Target, shikimate kinase: MKLVIIFGPQASGKMTIGHALEKSTELKLFHNHMTIELLAPYFGFSSEMWRLATKFRQEIFEAAADSGLYGMIFTYVWAFDLQNDWDYIDSVCTIIEERGGEVYFVELETALEERLERNKTPHRLQHKPSKRDTARSEQNLLTTMEQHRLNSHEGEITRERYIRIDNTHLSADEAAQRIKEEFQL

Starting binder, a nanobody: QVQLQESGGGLVQAGGSLRLTCALSERSINLYNMGWFRQPPGKEREFVASLDGDDGRTHYTDSVKGRFTISRDNAENTLYLQMNSLKTEDTAVYYCAALRGPFLDPFSPYTYWGQGTQVTVSS

In silico complex, binder last:
């Protein structure tokens, strides 16, 4: 089973590239909120919903790693100055690799100006945003980049199955094609 | 390491309001999935509200929708819970939680918890 982890700053195109890669490969995009979206209509945001959402996410990763599933795509905003983020990614890799799976690392770099433009789109905000919603989202993006390191230093990621893509001037399809070709997916 | 400190609890009459504050000791609140949980007397800790670190989306348990509002102030590195129209069943110790990950997970061993602040709603 193949796990592709696409990571990069907010508004770097992780989800749109994930969708494009899903469309052009046998990989399945595993959206971070899928188990919550499944369970919340039945349980609301109850303690039972959170318990099941967490359990289902874990069980899905384990079952996928033990199955004939070709692979999955996962996205993450990785803050390289936070040890918890390193630990979380290591835990996901361990689940997959202990079961004979392979993990592929895709780091996105995107110029700030392009990230600010992408951050304004309805797709990025999931709904028709208010002016207040847009301003709040932009402030969050700017503050986060001031307080955290959202791209790795050269050589910091030592994994062999790793690519770094400057997608400032690439479409989602172009970036996905490059990922597919690099890793023979 | 992230340390969380809640404040703003107290005694209030039913129908009243309180604002809870959770201060983070270090680093940006922005990337953390943040939430408020509460433990009523003699009951297990239960979810109240959450705010996603990635996109700022909020979620509420049904019993507090329309009465409670979760928010954050990035400059103050602080999470808030505005509690309006308080009921006696809102009496509990309120806890702030923070987690890096795909979503807030109160069952993760990596979840940071504050020490709690008591809210008591009298009839």
């Amino acid at each position: 089973m193949k796990l592709v982890i696409i990571f990069g700053p907010q508004a770097s195109g992780k989800m749109t590239i994930g969708h494009a890669l899903e469309k052009s490969t046998e990989l399945k995009l595993f959206h971070n909120h899928m188990t919550i979206e499944l369970l919340a209509p039945y349980f609301g945001f109850s303690s039972e919903m959170w318990r099941l959402a967490t359990k289902f996410r874990q069980e899905i990763f384990e079952a996928a790693a033990d199955s004939g599933l070709y692979g999955m795509i996962f996205t993450y905003v990785w803050a390289f100055d936070l040890q918890n983020d390193w630990d979380y990614i290591d835990s996901v890799c361990t689940i997959i690799e202990e079961r004979g799976g392979e993990v592929y690392f895709v780091e996105l770099e995107t110029a700030l100006e392009e990230r600010l433009e992408r951050n304004k789109t309805p797709h990025r905000l999931q709904h028709k945003p208010s002016k207040r919603d847009t301003a709040r989202s932009e402030q969050n993006l700017l503050t986060t980049m001031e307080q955290h390191r959202l791209n790795s230093h050269e050589g910091e990621i030592t994994r062999e199955r790793y690519i770094r893509i400057d997608n400032t001037h690439l479409s989602a399809d172009e970036a996905a094609q490059r990922i597919k070709e690099e890793f023979q997916l | 390491q992230v340390q969380l400190q809640e404040s703003g609890g107290g005694l209030v009459q039913a129908g009243g309001s309180l604002r809870l504050t959770c201060a983070l000791s270090e680093r940006s609140i922005n990337l953390y999935n943040m939430g408020w949980f509460r433990q009523p007397p003699g009951k297990e800790r239960e979810f109240v509200a959450s705010l996603d670190g990635d996109d700022g989306r909020t979620h509420y348990t049904d019993s507090v929708k329309g009465r409670f509002t979760i928010s954050r102030d990035n400059a103050e590195n602080t999470l808030y819970l505005q509690m309006n129209s308080l009921k006696t069943e809102d009496t509990a110790v309120y806890y702030c939680a923070a987690l890096r990950g795909p979503f807030l997970d109160p069952f993760s061993p990596y979840t940071y918890w504050g020490q709690g602040t008591q809210v008591t709603v009298s009839s």

The site combines target helices, carrying Trp50, Arg57, Asp85 and Gln147, with loop residues such as His33 and Val77 and the strand residue Tyr76. The nanobody, numbered sequentially, meets it with all three binding loops (CDRs) and some framework. All structures and outcomes here are computer predictions, untested by experiment.

## Mutant 1

Problem: In CDR3, Pro102 rests against target Asn32, Arg57 and Tyr88, Phe103 against target Ile36, Trp50, Ala53 and Arg57, and Phe107 against target Trp50 and Arg51. What follows from leucine in place of Pro102 and tyrosine in place of both phenylalanines?

Solution: A large predicted loss against the starting design. The model finds no reliable pose, so no single swap can be blamed.

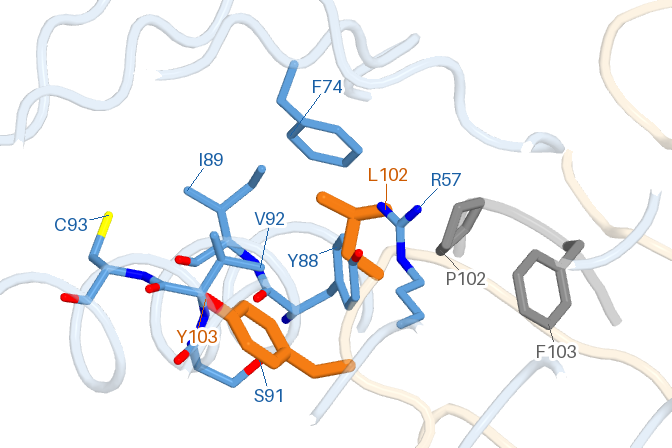
Tyr103 and Leu102 overlaid on the earlier pose near target Arg57 and Tyr88, with old side chains gray, new ones orange and target residues blue. Dashes in these pictures mark polar contacts in a single prediction; the description keeps to bonds found in a majority of the models.

## Mutant 2

Problem: What about isoleucine in place of Pro102, glutamine in place of Phe103 and methionine in place of Phe107, at those same contacts?

Solution: This mutant is also predicted to bind far worse, with no dependable pose. Both mutants remove a proline, which may brace the loop.

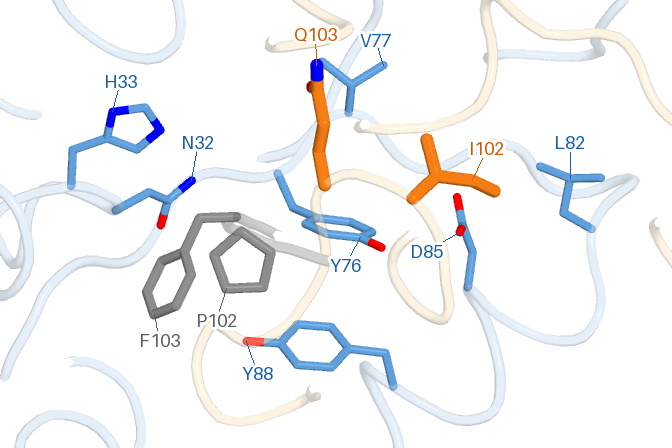
Gln103 and Ile102 overlaid on the earlier pose near target Asn32 and Tyr88.

## Mutant 3

Problem: Binder Asp52 hydrogen-bonds to target His33, and Gly101 grazes target Tyr76. Binder Arg100 bonds to the target's Val77 backbone and forms a salt bridge with its Asp85. How do asparagine in place of Asp52, valine in place of Arg100 and threonine in place of Gly101 fare?

Solution: The predicted loss is large and the pose uncertain. Valine cannot form a salt bridge, which may contribute.

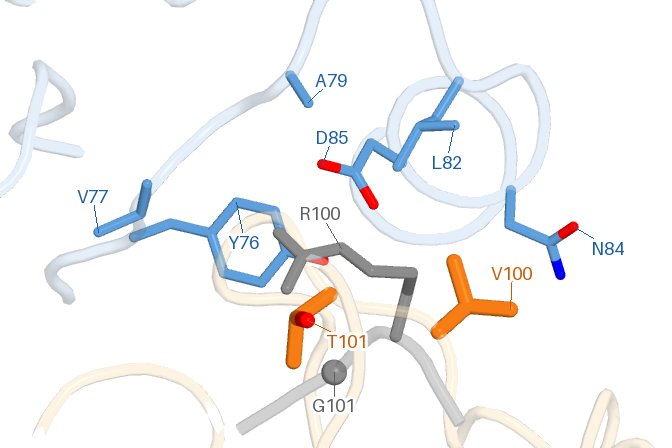
Val100 and Thr101 overlaid on the earlier pose near target Tyr76, Val77 and Asp85.

## Mutant 4

Problem: Binder Asp55 skims target Arg124 and Gln126, while Phe103 lies against target Ile36, Trp50, Ala53 and Arg57. What comes of asparagine in place of Asp55 and leucine in place of Phe103?

Solution: The mutant is predicted to bind worse. Asn55 makes no lasting contact, Leu103 meets target Asn32, His33 and Ile36, and binder Arg57 loses its hydrogen bond to target Gln126. Either swap could be responsible.

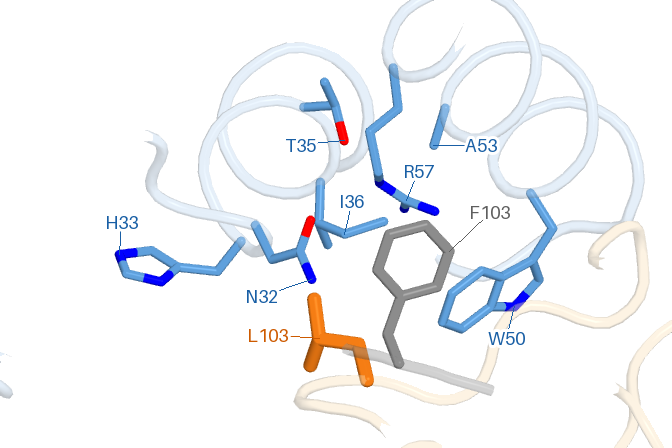
Leucine in place of Phe103, with target Asn32, His33, Ile36 and Trp50.

## Mutant 5

Problem: The binder's Arg57, in CDR2, hydrogen-bonds to target Gln126. What does phenylalanine in place of Arg57 do?

Solution: It brings a large predicted gain and becomes the running best. Phe57 packs against target His33, and binder Asp54 gains contact with target Val77 and a salt bridge to target Lys14. A neutral ring probably suits the histidine better than a flexible, charged chain.

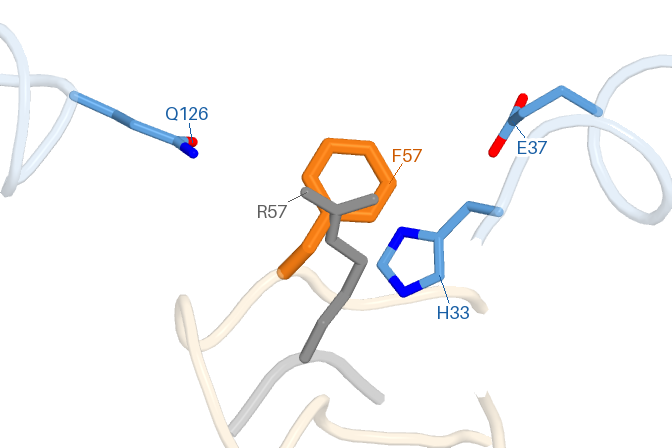
Phenylalanine in place of binder Arg57, with target His33 and Gln126.

## Mutant 6

Problem: Binder Asn30 hydrogen-bonds to target Thr144, Phe103 touches target Ile36, Trp50 and Ala53, and Phe107 touches target Ser47 and Trp50. What happens with serine in place of Asn30, leucine in place of Phe103 and asparagine in place of Phe107?

Solution: The mutant is predicted to bind better, and all three swaps join Phe57 in the running best. Ser30 hydrogen-bonds to target Gln147, Leu103 nestles against target His33 and Ile36, and Asn107 makes only glancing contact. The serine's bond may help, but credit cannot be divided. Leu103 also appeared in a predicted loss, so context matters.

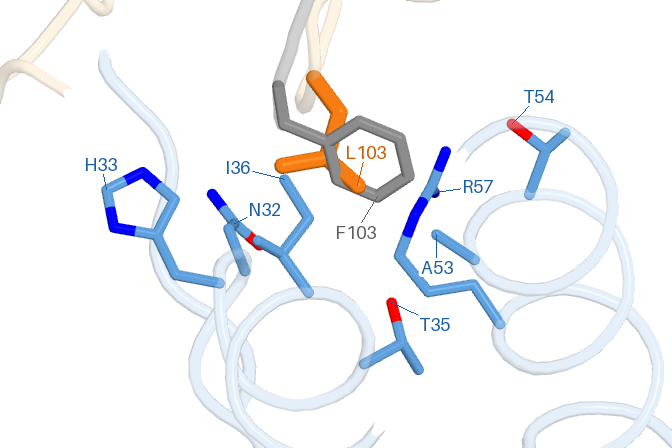
Leucine in place of Phe103, with target His33, Ile36 and Ala53.

## Mutant 7

Problem: Binder Leu99 has no consistent contact with the target. How does arginine in place of Leu99 fare?

Solution: Predicted binding is far worse, and no trustworthy pose emerges. Contacts do not explain this; perhaps the leucine supports CDR3 from within.

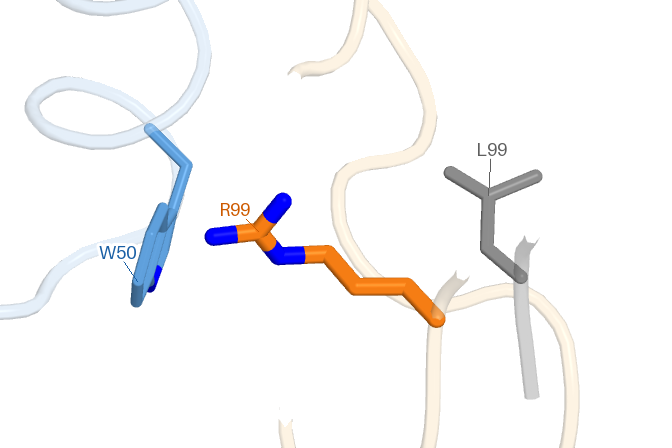
Arg99 overlaid on the earlier pose, with target Trp50.

## Mutant 8

Problem: Binder Arg100 bonds to target Asp85 and the Val77 backbone, while Leu104 leans on target Trp50. What results from serine in place of Arg100 and phenylalanine in place of Leu104?

Solution: A large predicted loss. Phe104 still meets the tryptophan, but Ser100 only brushes target Asn84. Leaving the target's Asp85 without its positive partner is the likelier cause.

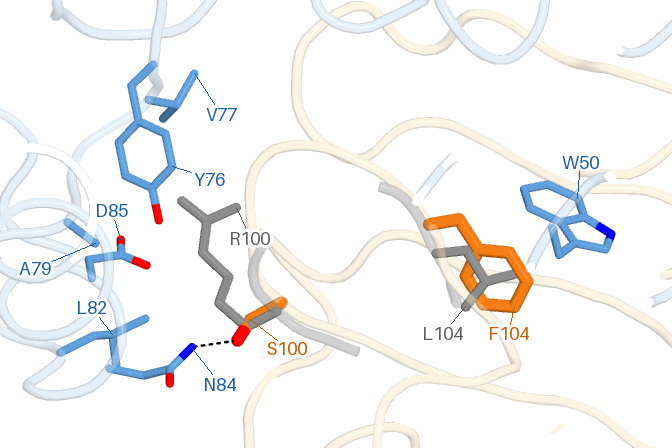
Ser100 and Phe104, with target Trp50, Val77 and Asp85.

## Mutant 9

Problem: Ser28, in CDR1, hydrogen-bonds to target Gln147. What is the effect of alanine in place of Ser28?

Solution: The mutant is predicted to bind far worse. The pose moves, Ala28 scarcely reaches the target, and binder Ser30 loses its hold on target Thr144 and Gln147. Only a hydroxyl is removed, so that group probably anchors the loop.

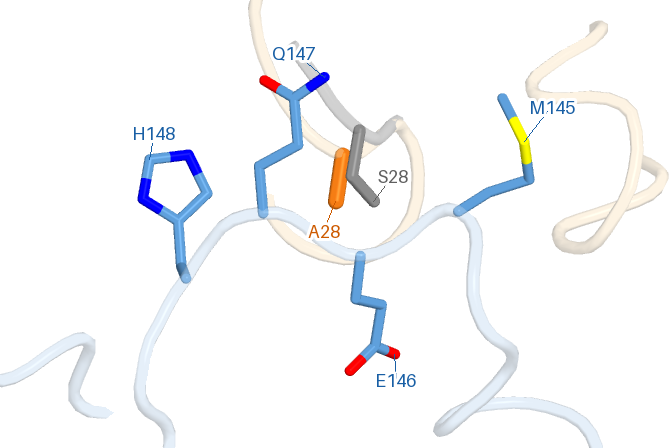
Alanine in place of Ser28, with the old binder overlaid on the new pose near target Gln147 and His148.

## Mutant 10

Problem: Binder Gly53 grazes target Gln10, Arg100 pairs with target Asp85, and Pro102 contacts target Arg57 and Tyr88. What about leucine in place of Gly53, asparagine in place of Arg100 and alanine in place of Pro102?

Solution: The predicted loss is large. Leu53 reaches target Val77 and Ala102 meets target Tyr76 and Tyr88, but Asn100 hardly contacts Asp85. The missing salt bridge may matter, as may the loss of both CDR1 bonds to target Gln147.

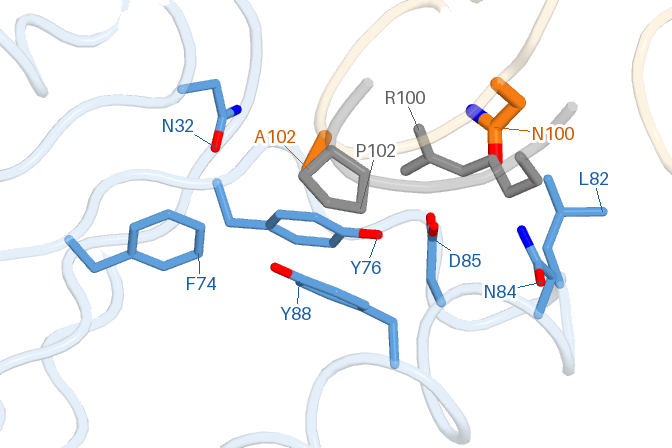
Ala102 and Asn100, with target Tyr76, Asp85 and Tyr88.

## Mutant 11

Problem: Binder Asp55 skims target His33 and Arg124, Phe57 presses on target His33 and Gln126, and Leu104 on target Trp50. How do alanine in place of Asp55, aspartate in place of Phe57 and glycine in place of Leu104 fare?

Solution: They give a large predicted loss and no credible pose. Stripping two hydrophobic contacts at once is a plausible cause.

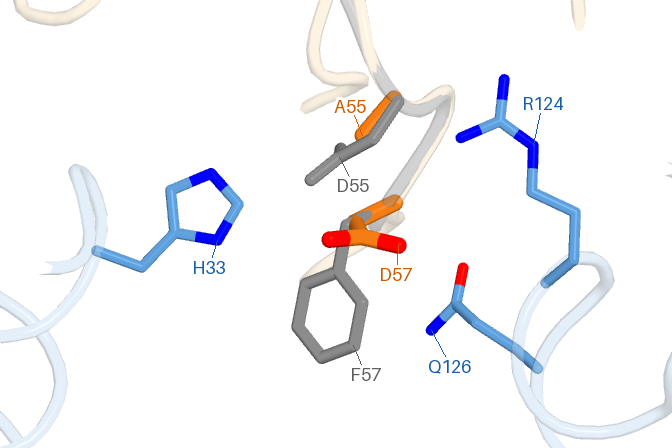
Ala55 and Asp57 overlaid on the earlier pose near target His33, Arg124 and Gln126.

## Mutant 12

Problem: Binder Leu104 and Pro106 touch target Trp50, and Asp105 hydrogen-bonds to target Thr54. What follows from valine in place of Leu104, threonine in place of Asp105 and leucine in place of Pro106?

Solution: Binding is predicted to be far worse, with the pose unresolved. The loop's fit around the tryptophan may depend on shape as well as hydrophobicity.

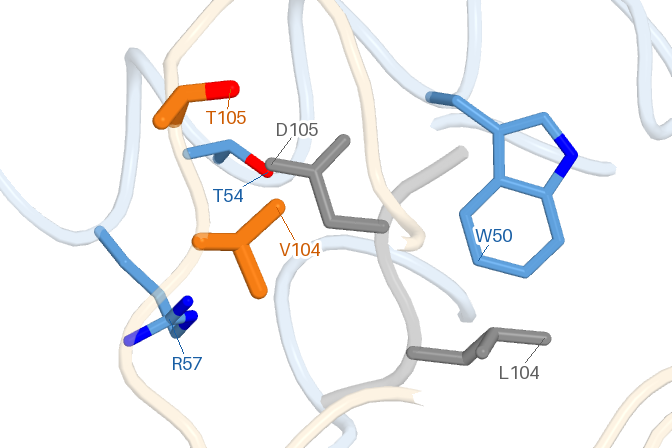
Val104 and Thr105 overlaid on the earlier pose near target Trp50 and Thr54.

## Mutant 13

Problem: Binder Asp54 bonds to the target's Val77 backbone, Phe57 covers target His33, and the Thr58 backbone bonds to target Gln126. What comes of isoleucine in place of Asp54, threonine in place of Phe57 and leucine in place of Thr58?

Solution: A large predicted loss. The binder shifts, leaving Ile54 faintly touching target Ser137, Leu58 against target Arg136 and Thr57 without a stable partner. CDR2 has probably lost its footholds.

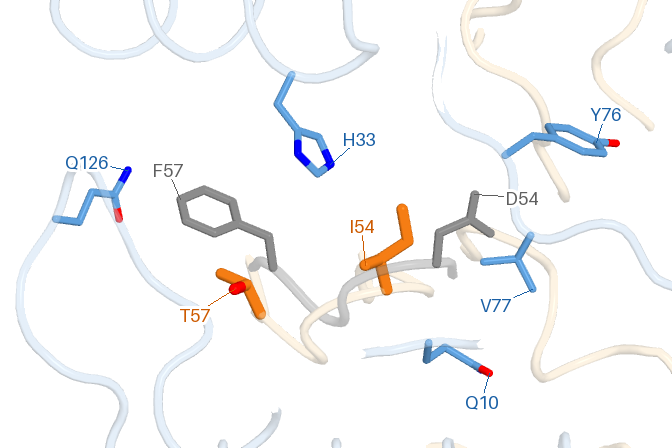
Ile54 and Thr57, with target His33, Val77 and Gln126.

## Mutant 14

Problem: Binder Gly53 grazes target Gln10, and Tyr110 makes no regular contact. What happens with arginine in place of Gly53 and lysine in place of Tyr110?

Solution: A predicted gain, and both swaps enter the running best. Arg53 packs against and hydrogen-bonds to target Tyr76, and takes over the bonds to target Asp85 and the Val77 backbone from binder Arg100, which now rests on target Leu82 and Asn84. Lys110 stays out of contact, so Arg53 is the likelier contributor, though it is not tested alone.

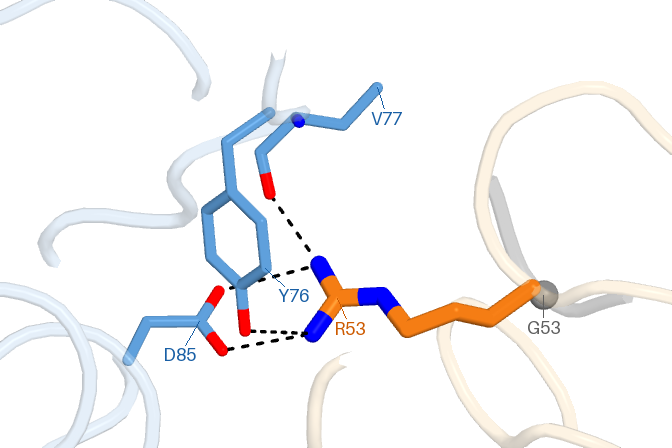
Arginine in place of Gly53, with target Tyr76, Val77 and Asp85.

## Mutant 15

Problem: Binder Leu31 sits among target Leu82, Thr144 and His148, Pro102 touches target Asn32, Arg57 and Tyr88, and Asp105 bonds to target Thr54. What about phenylalanine in place of Leu31, glycine in place of Pro102 and alanine in place of Asp105?

Solution: The mutant is predicted to bind far worse, and its placement is uncertain. Crowding, a looser loop or the lost hydrogen bond could each contribute.

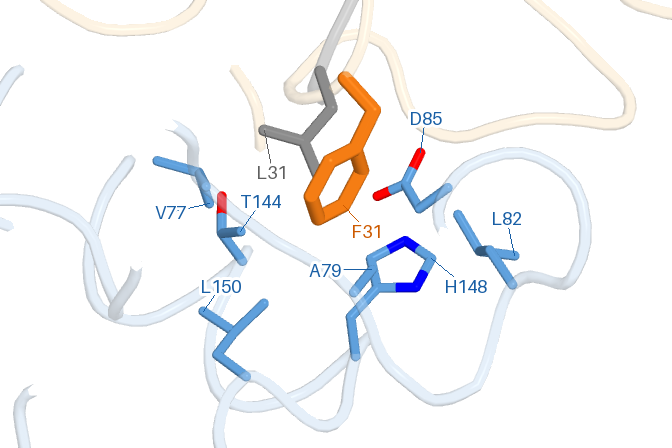
Phenylalanine in place of Leu31, with target Leu82, Thr144 and His148.

## Mutant 16

Problem: Binder Asp55 skims target His33 and Arg124, the Thr58 backbone bonds to target Gln126, and Gly101 grazes target Tyr76. How do leucine in place of Asp55, asparagine in place of Thr58 and phenylalanine in place of Gly101 fare?

Solution: The predicted loss is large despite new contacts. Leu55 reaches target Met15 and His33, and Phe101 meets target Tyr76, Asp85 and Tyr88. However, Asn58 loses contact and binder Arg53 leaves Tyr76, possibly displaced by the new ring.

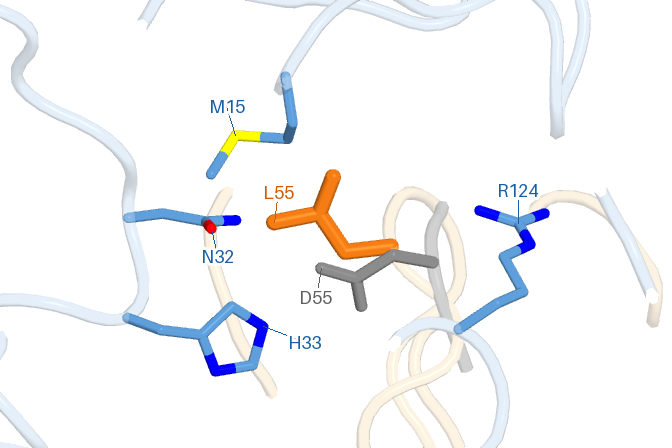
Leucine in place of Asp55, with target Met15, His33 and Arg124.

## What the target wants

Mutant 14 is the best overall. It carries Ser30, Arg53, Phe57, Leu103, Asn107 and Lys110, and is predicted to bind far better than the start, with a confidently modelled interface.

Final sequence: QVQLQESGGGLVQAGGSLRLTCALSERSISLYNMGWFRQPPGKEREFVASLDRDDGFTHYTDSVKGRFTISRDNAENTLYLQMNSLKTEDTAVYYCAALRGPLLDPNSPKTYWGQGTQVTVSS

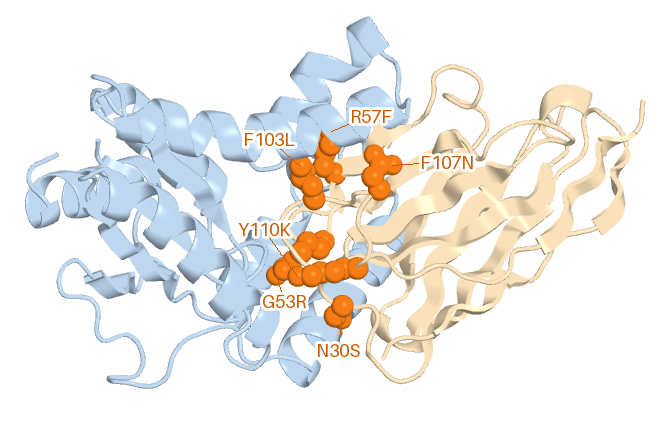
The final complex, with the target pale blue, the binder pale orange and side chains that differ from the start as orange spheres.

Single swaps give the clearest evidence: the predictions favor an aromatic ring at binder position 57 against target His33, a hydroxyl at 28 near target Gln147 and His148, and leucine over arginine at 99.

Combined swaps suggest, less firmly, an arginine reaching target Asp85, best supplied from binder position 53 with Arg100 retained. They also favor binder Ser30 beside target Thr144 and Gln147, Asp54 at the target's Val77 backbone and Asp105 at target Thr54. Nonpolar packing comes from binder Leu31 near target Leu82, Pro102 near target Tyr88, Leu103 near target Ile36, and Leu104 and Pro106 on target Trp50.

The predictions discourage replacing those prolines, enlarging binder Gly101 or leaving target Asp85 unpaired, although each appears only alongside other swaps. New contacts offer little predicted benefit when established anchors are lost.